Tuning a helical minibinder against a DUF2147 domain protein

Our target is a DUF2147 domain-containing protein, possibly just one domain of it, with this sequence: MSNAFLLSFVSFLLFVGNNGHTPTKTNTLAADEMICGKWQNTDKNIIVDVYKEGAEFKAKLVWFNNGEGERAMESWTDKHNPDPALRSRKLLGMNILEKLVYDPETKSWEDGIIYDAQNGRHWNSSARIDKHGELKVKGYWHIKLIGKTMTFNRL

The site spans strands and loops. It offers a hydrophobic patch of tryptophan, leucine and isoleucine, alongside a more polar region with several basic side chains.

We start from a minibinder of 91 residues: GVEELLKIIDELLDELSALQVDESDPELIEKGRVADFLKEINEKIKEKVKEEAAKGGEKDLKQIEKMVEIAAEENEKLKKEVEELKAKKAQ

Backbone model:
């Protein structure tokens, strides 16, 4: 491996990066759309895909790891849902976060709901992106004081 | 005060733990999941009471007191629903 080979890798990456600096619409996000995209929690066992639908933001579960491999992920259902008609639906692809609406005054996404499939219960939800670019999703009961926060990194 | 709130919260947790949901009935099992959720809620309220005691704050304590009242109402609702389900199924 000569210095020319290493410089070729660096030049290729810089060249690809320079070609990639040609703007696309996906590189220019409105403030409310900054939440959109794929995010992985800090425990690295969940990936969600946040997307906008009308004025609302939703997140679907696109990957999770419970230690049992691919079959476990595809075979898990919403078995604890209080509605028996929903219990056979797959967890994979389900919207776990819904109804979030961007508030430009607070620069946060508010008035949402988040679903906890382990006990089949919803929490009220809000979300914000902190100064380090981490997504903080809070589930709360009646008031934000009573709740729990999940932290996600952008993928 | 803080000691009274902690005692009330422990009583609410004991009520939820004492709720009999060992039936194989799917509806009673569902009420057990509601009880587990309410236990989580009461544990988080308990954490906030302890945090306020450490800070000496009073503003959040009033909000916490309201949440304890609501939690007690949820316990009573759940106990009533379990009683009604058991009575209905005994027929």
């Amino acid at each position: 491996m000569s210095n020319a080979f290493l410089l070729s890798f660096v030049s290729f990456l810089l060249f690809v990066g320079n070609n990639g600096h040609t703007p696309t619409k996906t590189n220019t996000l409105a403030a409310d759309e900054m939440i959109c995209g794929k995010w992985q929690n800090t425990d690295k066992n969940i990936i969600v895909d946040v997307y906008k639908e009308g004025a609302e933001f939703k997140a679907k579960l696109v990957w999770f790891n419970n230690g049992e491999g691919e079959r476990a992920m595809e075979s898990w259902t919403d078995k604890h849902n209080p509605d028996p008609a929903l219990r056979s639906r797959k967890l994979l692809g389900m919207n776990i976060l819904e109804k979030l609406v961007y508030d430009p005054e607070t620069k946060s996404w508010e008035d949402g709901i988040i679903y906890d499939a382990q006990n089949g219960r919803h929490w009220n939800s809000s979300a914000r992106i902190d100064k380090h670019g981490e997504l903080k999703v809070k589930g709360y009961w009646h008031i934000k004081l009573i709740g729990k926060t999940m932290t996600f990194n952008r993928l | 005060g803080v000691e009274e709130l902690l005692k009330i919260i422990d009583e609410l947790l004991d009520e939820l733990s004492a709720l009999q949901v060992d039936e194989s009935d799917p509806e009673l099992i569902e009420k057990g999941r509601v009880a587990d959720f309410l236990k989580e809620i009461n544990e988080k309220i308990k954490e906030k009471v302890k945090e306020e005691a450490a800070k000496g704050g009073e503003k959040d304590l009033k909000q916490i007191e309201k949440m304890v009242e609501i939690a007690a109402e949820e316990n009573e609702k759940l106990k009533k629903e379990v009683e009604e389900l058991k009575a209905k199924k005994a027929q």

On the binder's second helix, Phe37 and Ile41 rest on the target's Trp123 and Trp141, while Glu30 and Glu40 pair with its Arg121 and Lys148, respectively. The third helix lies along the target from Trp141 to Ile146.

Each mutant carries one edit and is compared with the reference, the best design up to that point. Every structure, and the direction of every change in binding, is a computational prediction that no measurement has confirmed.

1. We begin with E30V, on the second helix, and it comes out far behind in the prediction. Binder Glu30 lies against target Pro82 and forms a salt bridge with Arg121, whereas the short, uncharged valine finds no lasting partner. Further along the helix, Glu40 also loses target Trp123 and Lys148, which suggests that the disturbance spreads beyond the edited site.

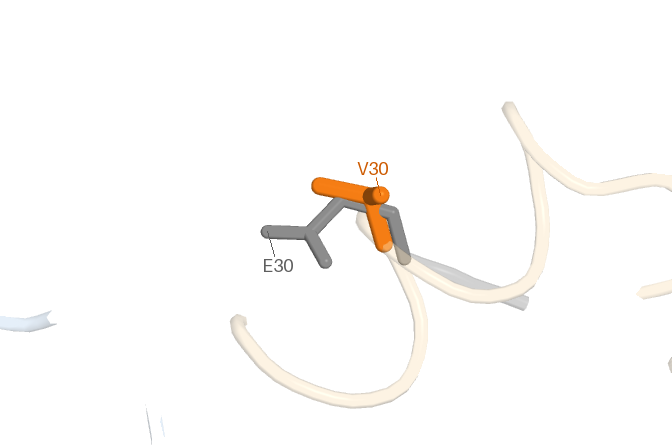
E30V, with the old binder laid onto the new pose, the old side chain gray and the new one orange; target residues, blue in other close-ups, are too distant to be drawn. In every panel, a dashed line is a polar contact in that particular model; some don't hold up in repeat predictions, and the text doesn't count them.

2. E40R reverses a charge on the same helix, and the prediction puts it far behind. Binder Glu40 leans on target Trp123 and pairs with Lys148, although it also sits near the like-charged Asp116. Arginine might seem to suit that aspartate, but the mutant has no reliable pose. Facing Lys148 with another positive charge may be the greater problem.

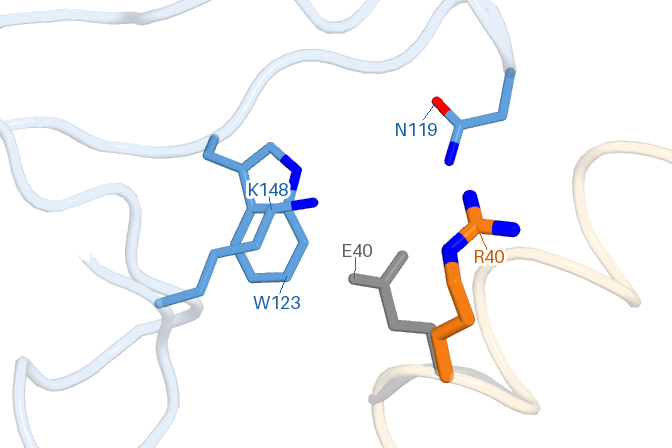
E40R laid onto the earlier design's pose, with target Asn119, Trp123 and Lys148.

3. On the third helix, M67L comes out about level in the prediction. Methionine touches target Trp141, His142, Ile143 and Ile146, and leucine trades His142 for Leu145. Binder Lys44, Lys66 and Glu74 gain contacts on this patch, while Glu30 loses its bridge to target Arg121 and Arg33 leaves target His80. Gains and losses may cancel, and we keep methionine.

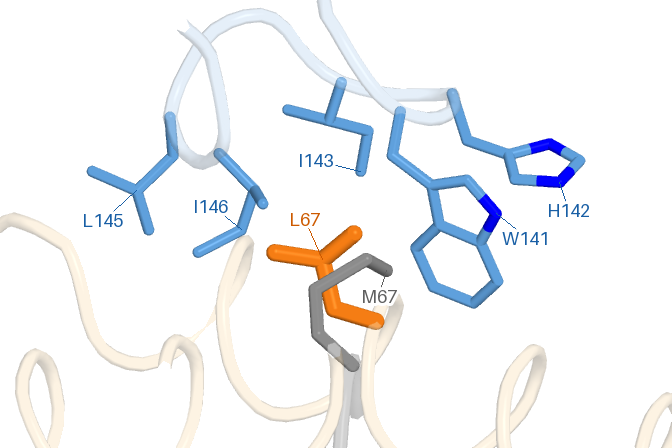
M67L among target Trp141, His142, Ile143, Leu145 and Ile146.

4. D60N, also on the third helix, comes out ahead in the prediction. Both aspartate and asparagine rest against target Leu145, and the only other difference is that binder Gln63 leaves target Ile143. No new contact explains the gain, though a neutral amide is plausibly easier than a charge to hold beside a leucine. This mutant becomes the reference.

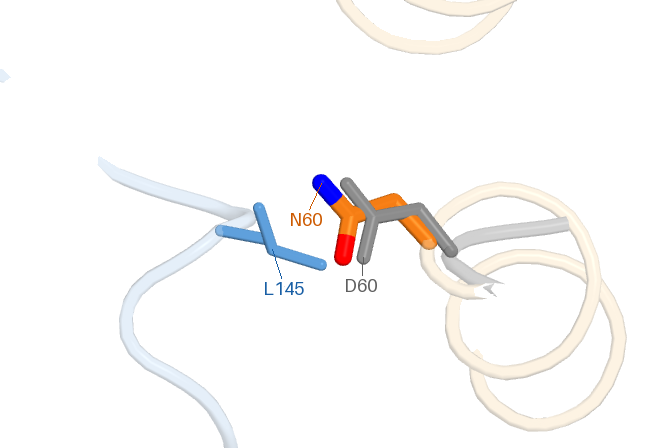
D60N beside target Leu145.

5. With Asn60 in place, E30V lands far behind in the prediction. In this reference, Glu30 bridges to target Arg87 as well as Arg121. Valine keeps the contact with target Pro82 but cannot pair with an arginine. Binder Glu40 also slips off target Trp123, and Lys44 off target Lys148. The likely cost is charge pairing lost with nothing to replace it.

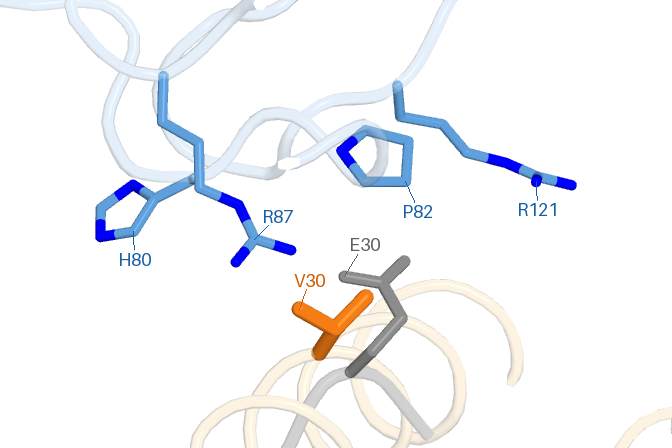
E30V with target His80, Pro82, Arg87 and Arg121.

6. E30D shortens the same side chain, and the predicted result is roughly a tie. Aspartate gives up target Pro82 and Arg121 but holds the salt bridge to Arg87, while binder Arg33 gains a hydrogen bond to target His80. A shorter acid seems adequate beside these arginines. The reference keeps Glu30.

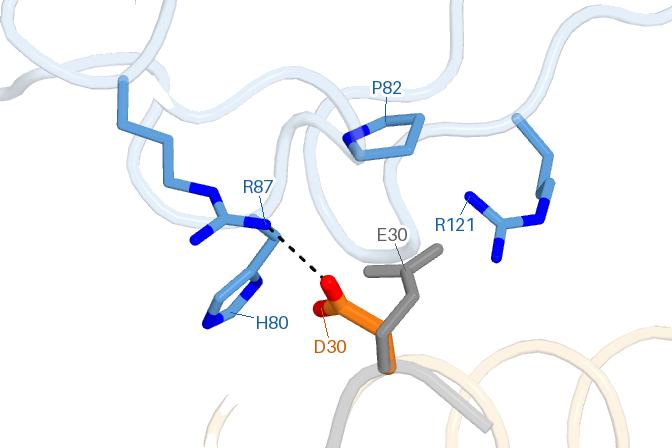
E30D near target His80, Pro82, Arg87 and Arg121.

7. Next is E40H, which falls far behind in the prediction. Histidine could in principle stack on target Trp123, where the glutamate rests, but it has no negative charge for Lys148. The mutant cannot be placed on the target with confidence, so we can only infer that the missing salt bridge matters.

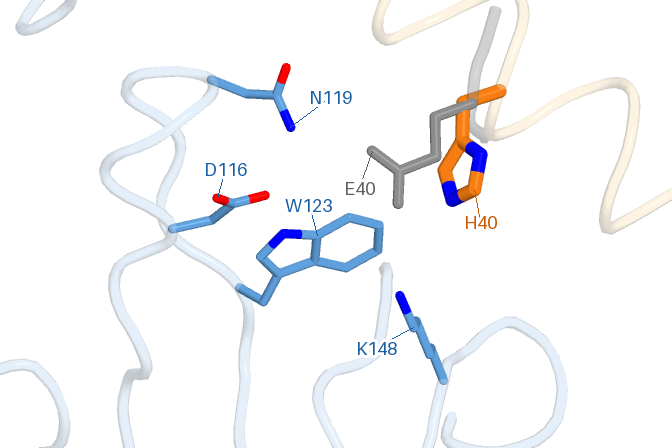
E40H with target Asp116, Asn119, Trp123 and Lys148.

8. E74I puts a hydrophobic residue further along the third helix and comes out far behind in the prediction. Glu74 only grazes target Trp141, and isoleucine might look a better neighbor for that ring, yet no dependable pose emerges. So faint a contact does not explain so large a loss.

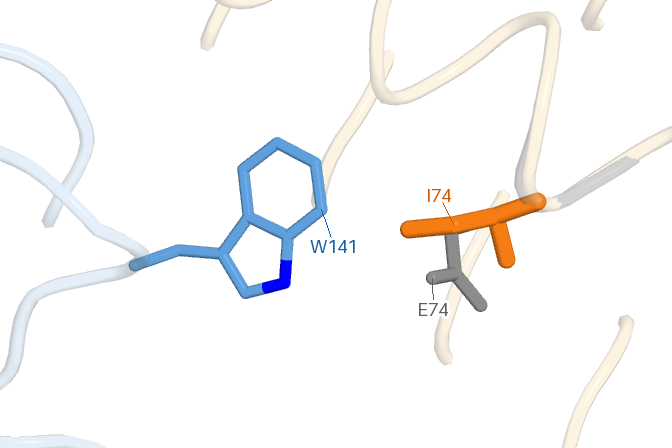
E74I laid onto the earlier design's pose, beside target Trp141.

9. Back on the second helix, the prediction leaves R33A far behind. Arg33 lies against target His80, close to the like-charged Arg87. Alanine removes that possible repulsion but makes no stable contact, and binder Glu30 comes away from target Pro82. The long side chain may help seat this end of the helix, although M67L loses the His80 contact at no evident cost.

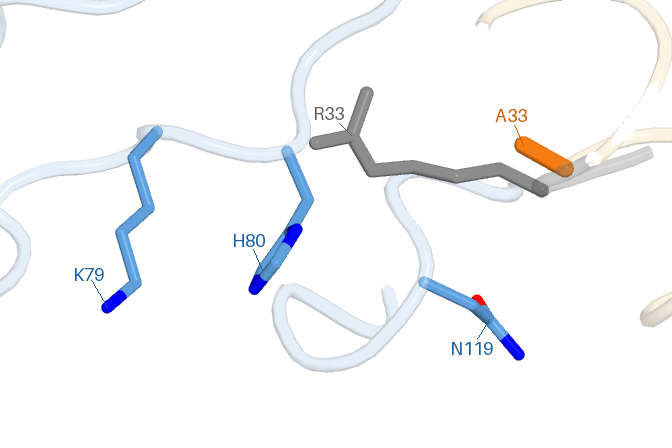
R33A with target Lys79, His80 and Asn119.

10. A72K, on the third helix, moves ahead in the prediction. Neither alanine nor lysine has a persistent contact with the target, so the interface offers no explanation. An effect on the binder's own helix or surface charge is possible. We carry the edit forward, and the reference now holds D60N and A72K.

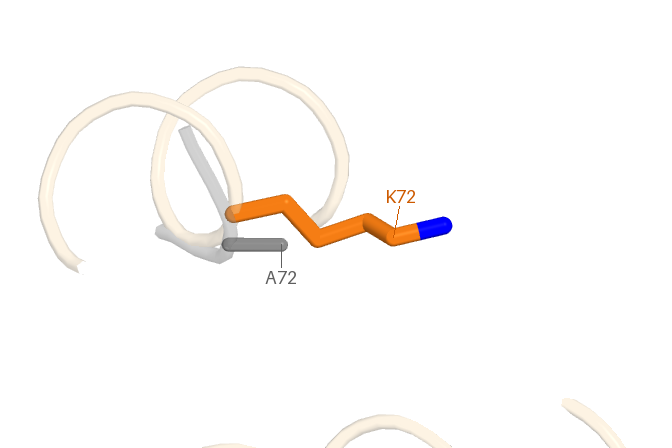
A72K, with no target residue near enough to be drawn.

11. K48G removes a side chain from the second helix and finishes about even in the prediction. Lys48 lies across target Leu145 and Ile146, while glycine merely brushes Leu145. Binder Ile64 now reaches those same residues, which may compensate. Elsewhere, Phe37 exchanges target Trp141 for Asn119, and Lys44 leaves target Trp123. We keep Lys48.

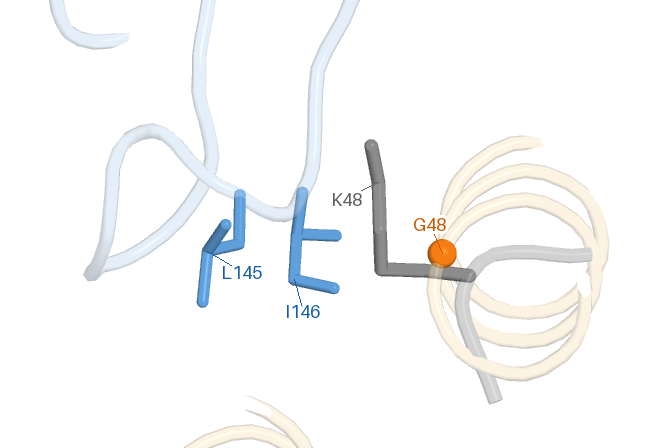
K48G beside target Leu145 and Ile146.

12. With E74V, the mutant trails far behind in the prediction. Glutamate's light touch on target Trp141 again gives way to a complex with no trustworthy pose. Valine and isoleucine both remove the charge, and both branch close to the backbone, which helices tend to disfavor. Either feature could be responsible.

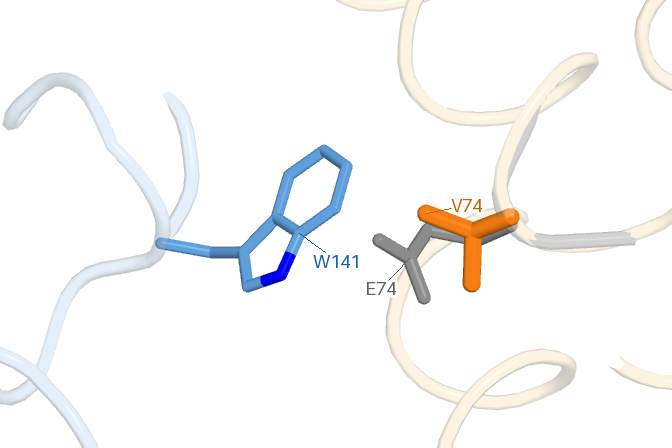
E74V laid onto the earlier design's pose, next to target Trp141.

13. E30G comes out behind in the prediction. Glu30 here rests on target Pro82 and pairs with Arg121, whereas glycine only skims Pro82 and Arg87. Binder Pro26 gains a contact with target Pro84 and a backbone hydrogen bond to Arg87. These may offset part of the loss, but they supply no replacement negative charge.

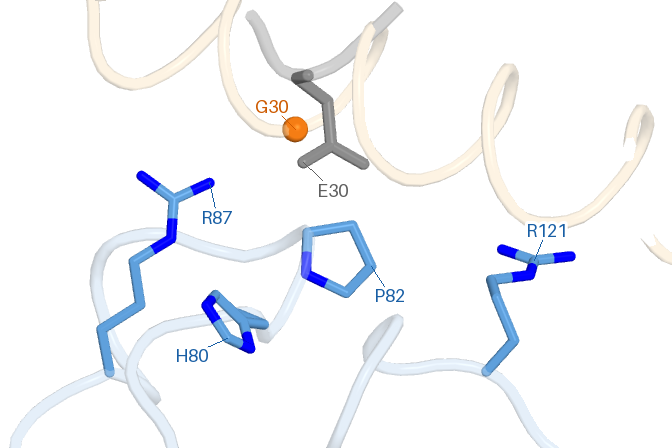
E30G with target His80, Pro82, Arg87 and Arg121.

14. E40R returns, now alongside Asn60 and Lys72, and ends far behind in the prediction. This time we have a pose to read. Arginine gives up target Trp123 and Lys148 and scarcely reaches Asn119. Binder Lys44, Ile64 and Met67 gain hydrophobic contacts, but Glu30, Arg33 and Lys44 lose their links to target Arg121, His80 and Trp123, respectively. Every edit here points to a preference for an acid opposite Lys148.

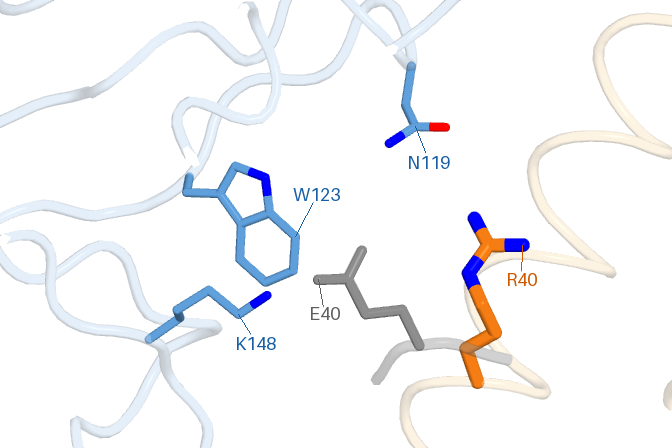
E40R with target Asn119, Trp123 and Lys148.

15. F37K, in the middle of the second helix, drops far behind in the prediction. The phenylalanine ring nestles among target Arg121, Trp123 and Trp141, and with lysine the binder has no convincing placement. Presumably a flexible, charged chain cannot replace that flat surface, particularly beside an arginine.

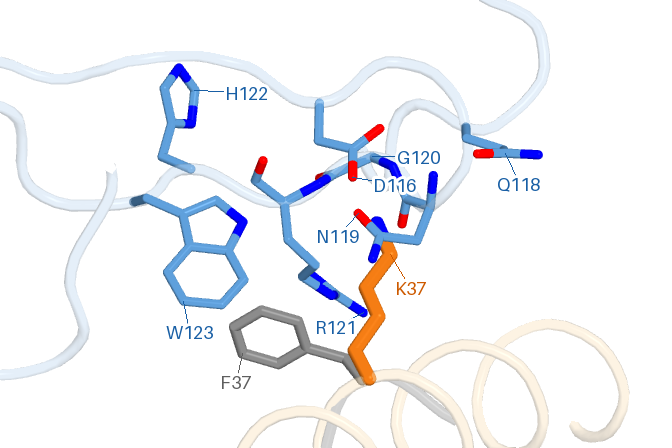
F37K laid onto the earlier design's pose, with target residues including Asp116, Asn119, Arg121 and Trp123.

16. E30V, now on the reference carrying Asn60 and Lys72, comes out ahead in the prediction. Valine gives up glutamate's contacts with target Pro82 and Arg121 and settles against His80. Binder Glu27 forms a salt bridge with target Arg87, and Arg33 and Phe37 both reach target Asn119. A neighboring acid thus appears to take over the charge pairing, which neither earlier valine mutant shows. Only A72K separates this sequence from mutant 5, and the contacts do not reveal how it makes that difference. E30V joins the reference.

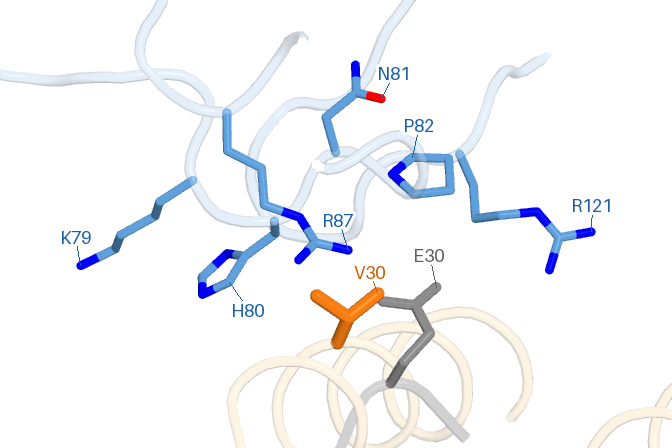
E30V with target Lys79, His80, Asn81, Pro82, Arg87 and Arg121.

17. The prediction places I70Q, on the third helix, far behind. Ile70 sits against target Trp141 and His142, and the glutamine mutant yields no reliable pose. A polar amide is probably a poor substitute for a compact hydrocarbon against those rings.

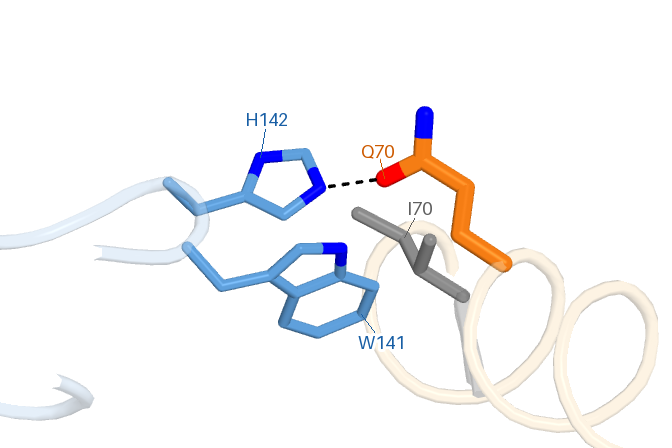
I70Q beside target Trp141 and His142.

18. N60S comes out far behind in the prediction. Asparagine rests on target Leu145, which the shorter serine hardly reaches. At the other end of the interface, binder Glu27, Val30 and Arg33 lose target Arg87, His80 and Asn119, respectively. Being neutral seems insufficient at position 60, where reach probably matters too. We keep Asn60.

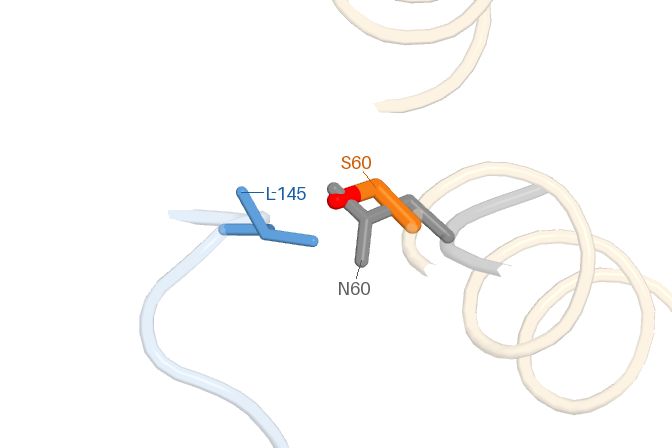
N60S next to target Leu145.

The best design overall is mutant 16, which combines E30V, D60N and A72K and comes out far ahead of the start in the prediction, with a confidently modelled interface.

Its sequence is: GVEELLKIIDELLDELSALQVDESDPELIVKGRVADFLKEINEKIKEKVKEEAAKGGEKNLKQIEKMVEIAKEENEKLKKEVEELKAKKAQ

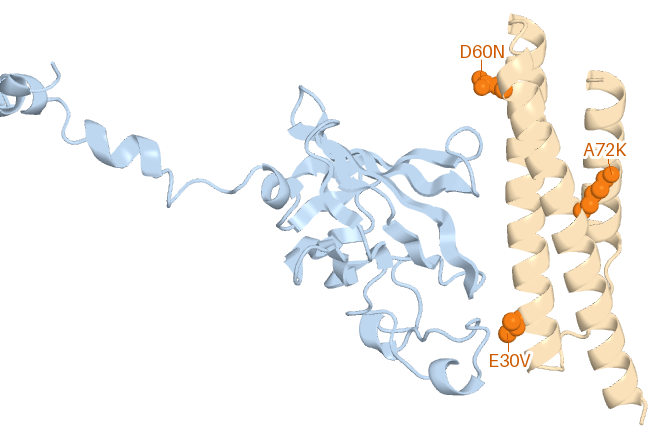
The whole final complex, with the target pale blue, the binder pale orange and the side chains changed by E30V, D60N and A72K as orange spheres.

So what does this target want from a binder? The predictions favor a hydrophobic center, with Phe37 and Ile41 over target Trp123 and Trp141, Ile45 against Trp141 and Ile146, and Ile70 against Trp141 and His142. Lysine at 37 and glutamine at 70 are to be avoided, while the case for Ile41 and Ile45 rests on contacts alone. Position 67 accepts methionine or leucine, and position 48 can do without its side chain. Beside target Leu145, position 60 does best with asparagine, which is neutral and long enough to touch.

Around that center, the predictions favor acids facing the target's basic residues. They favor keeping Glu40 opposite target Lys148 over arginine or histidine. They also favor Glu74, which pairs with target Arg121 in the final design, over isoleucine or valine, and Arg33 over alanine along target His80. Lysine is preferred to alanine at 72, for no reason visible at the interface.

Position 30 depends on its context. Glutamate and aspartate do about equally well, and glycine does worse. Valine is favored only in the design that has Lys72, where Glu27 supplies the acid for target Arg87, so a predicted preference in one background needs checking again in the next.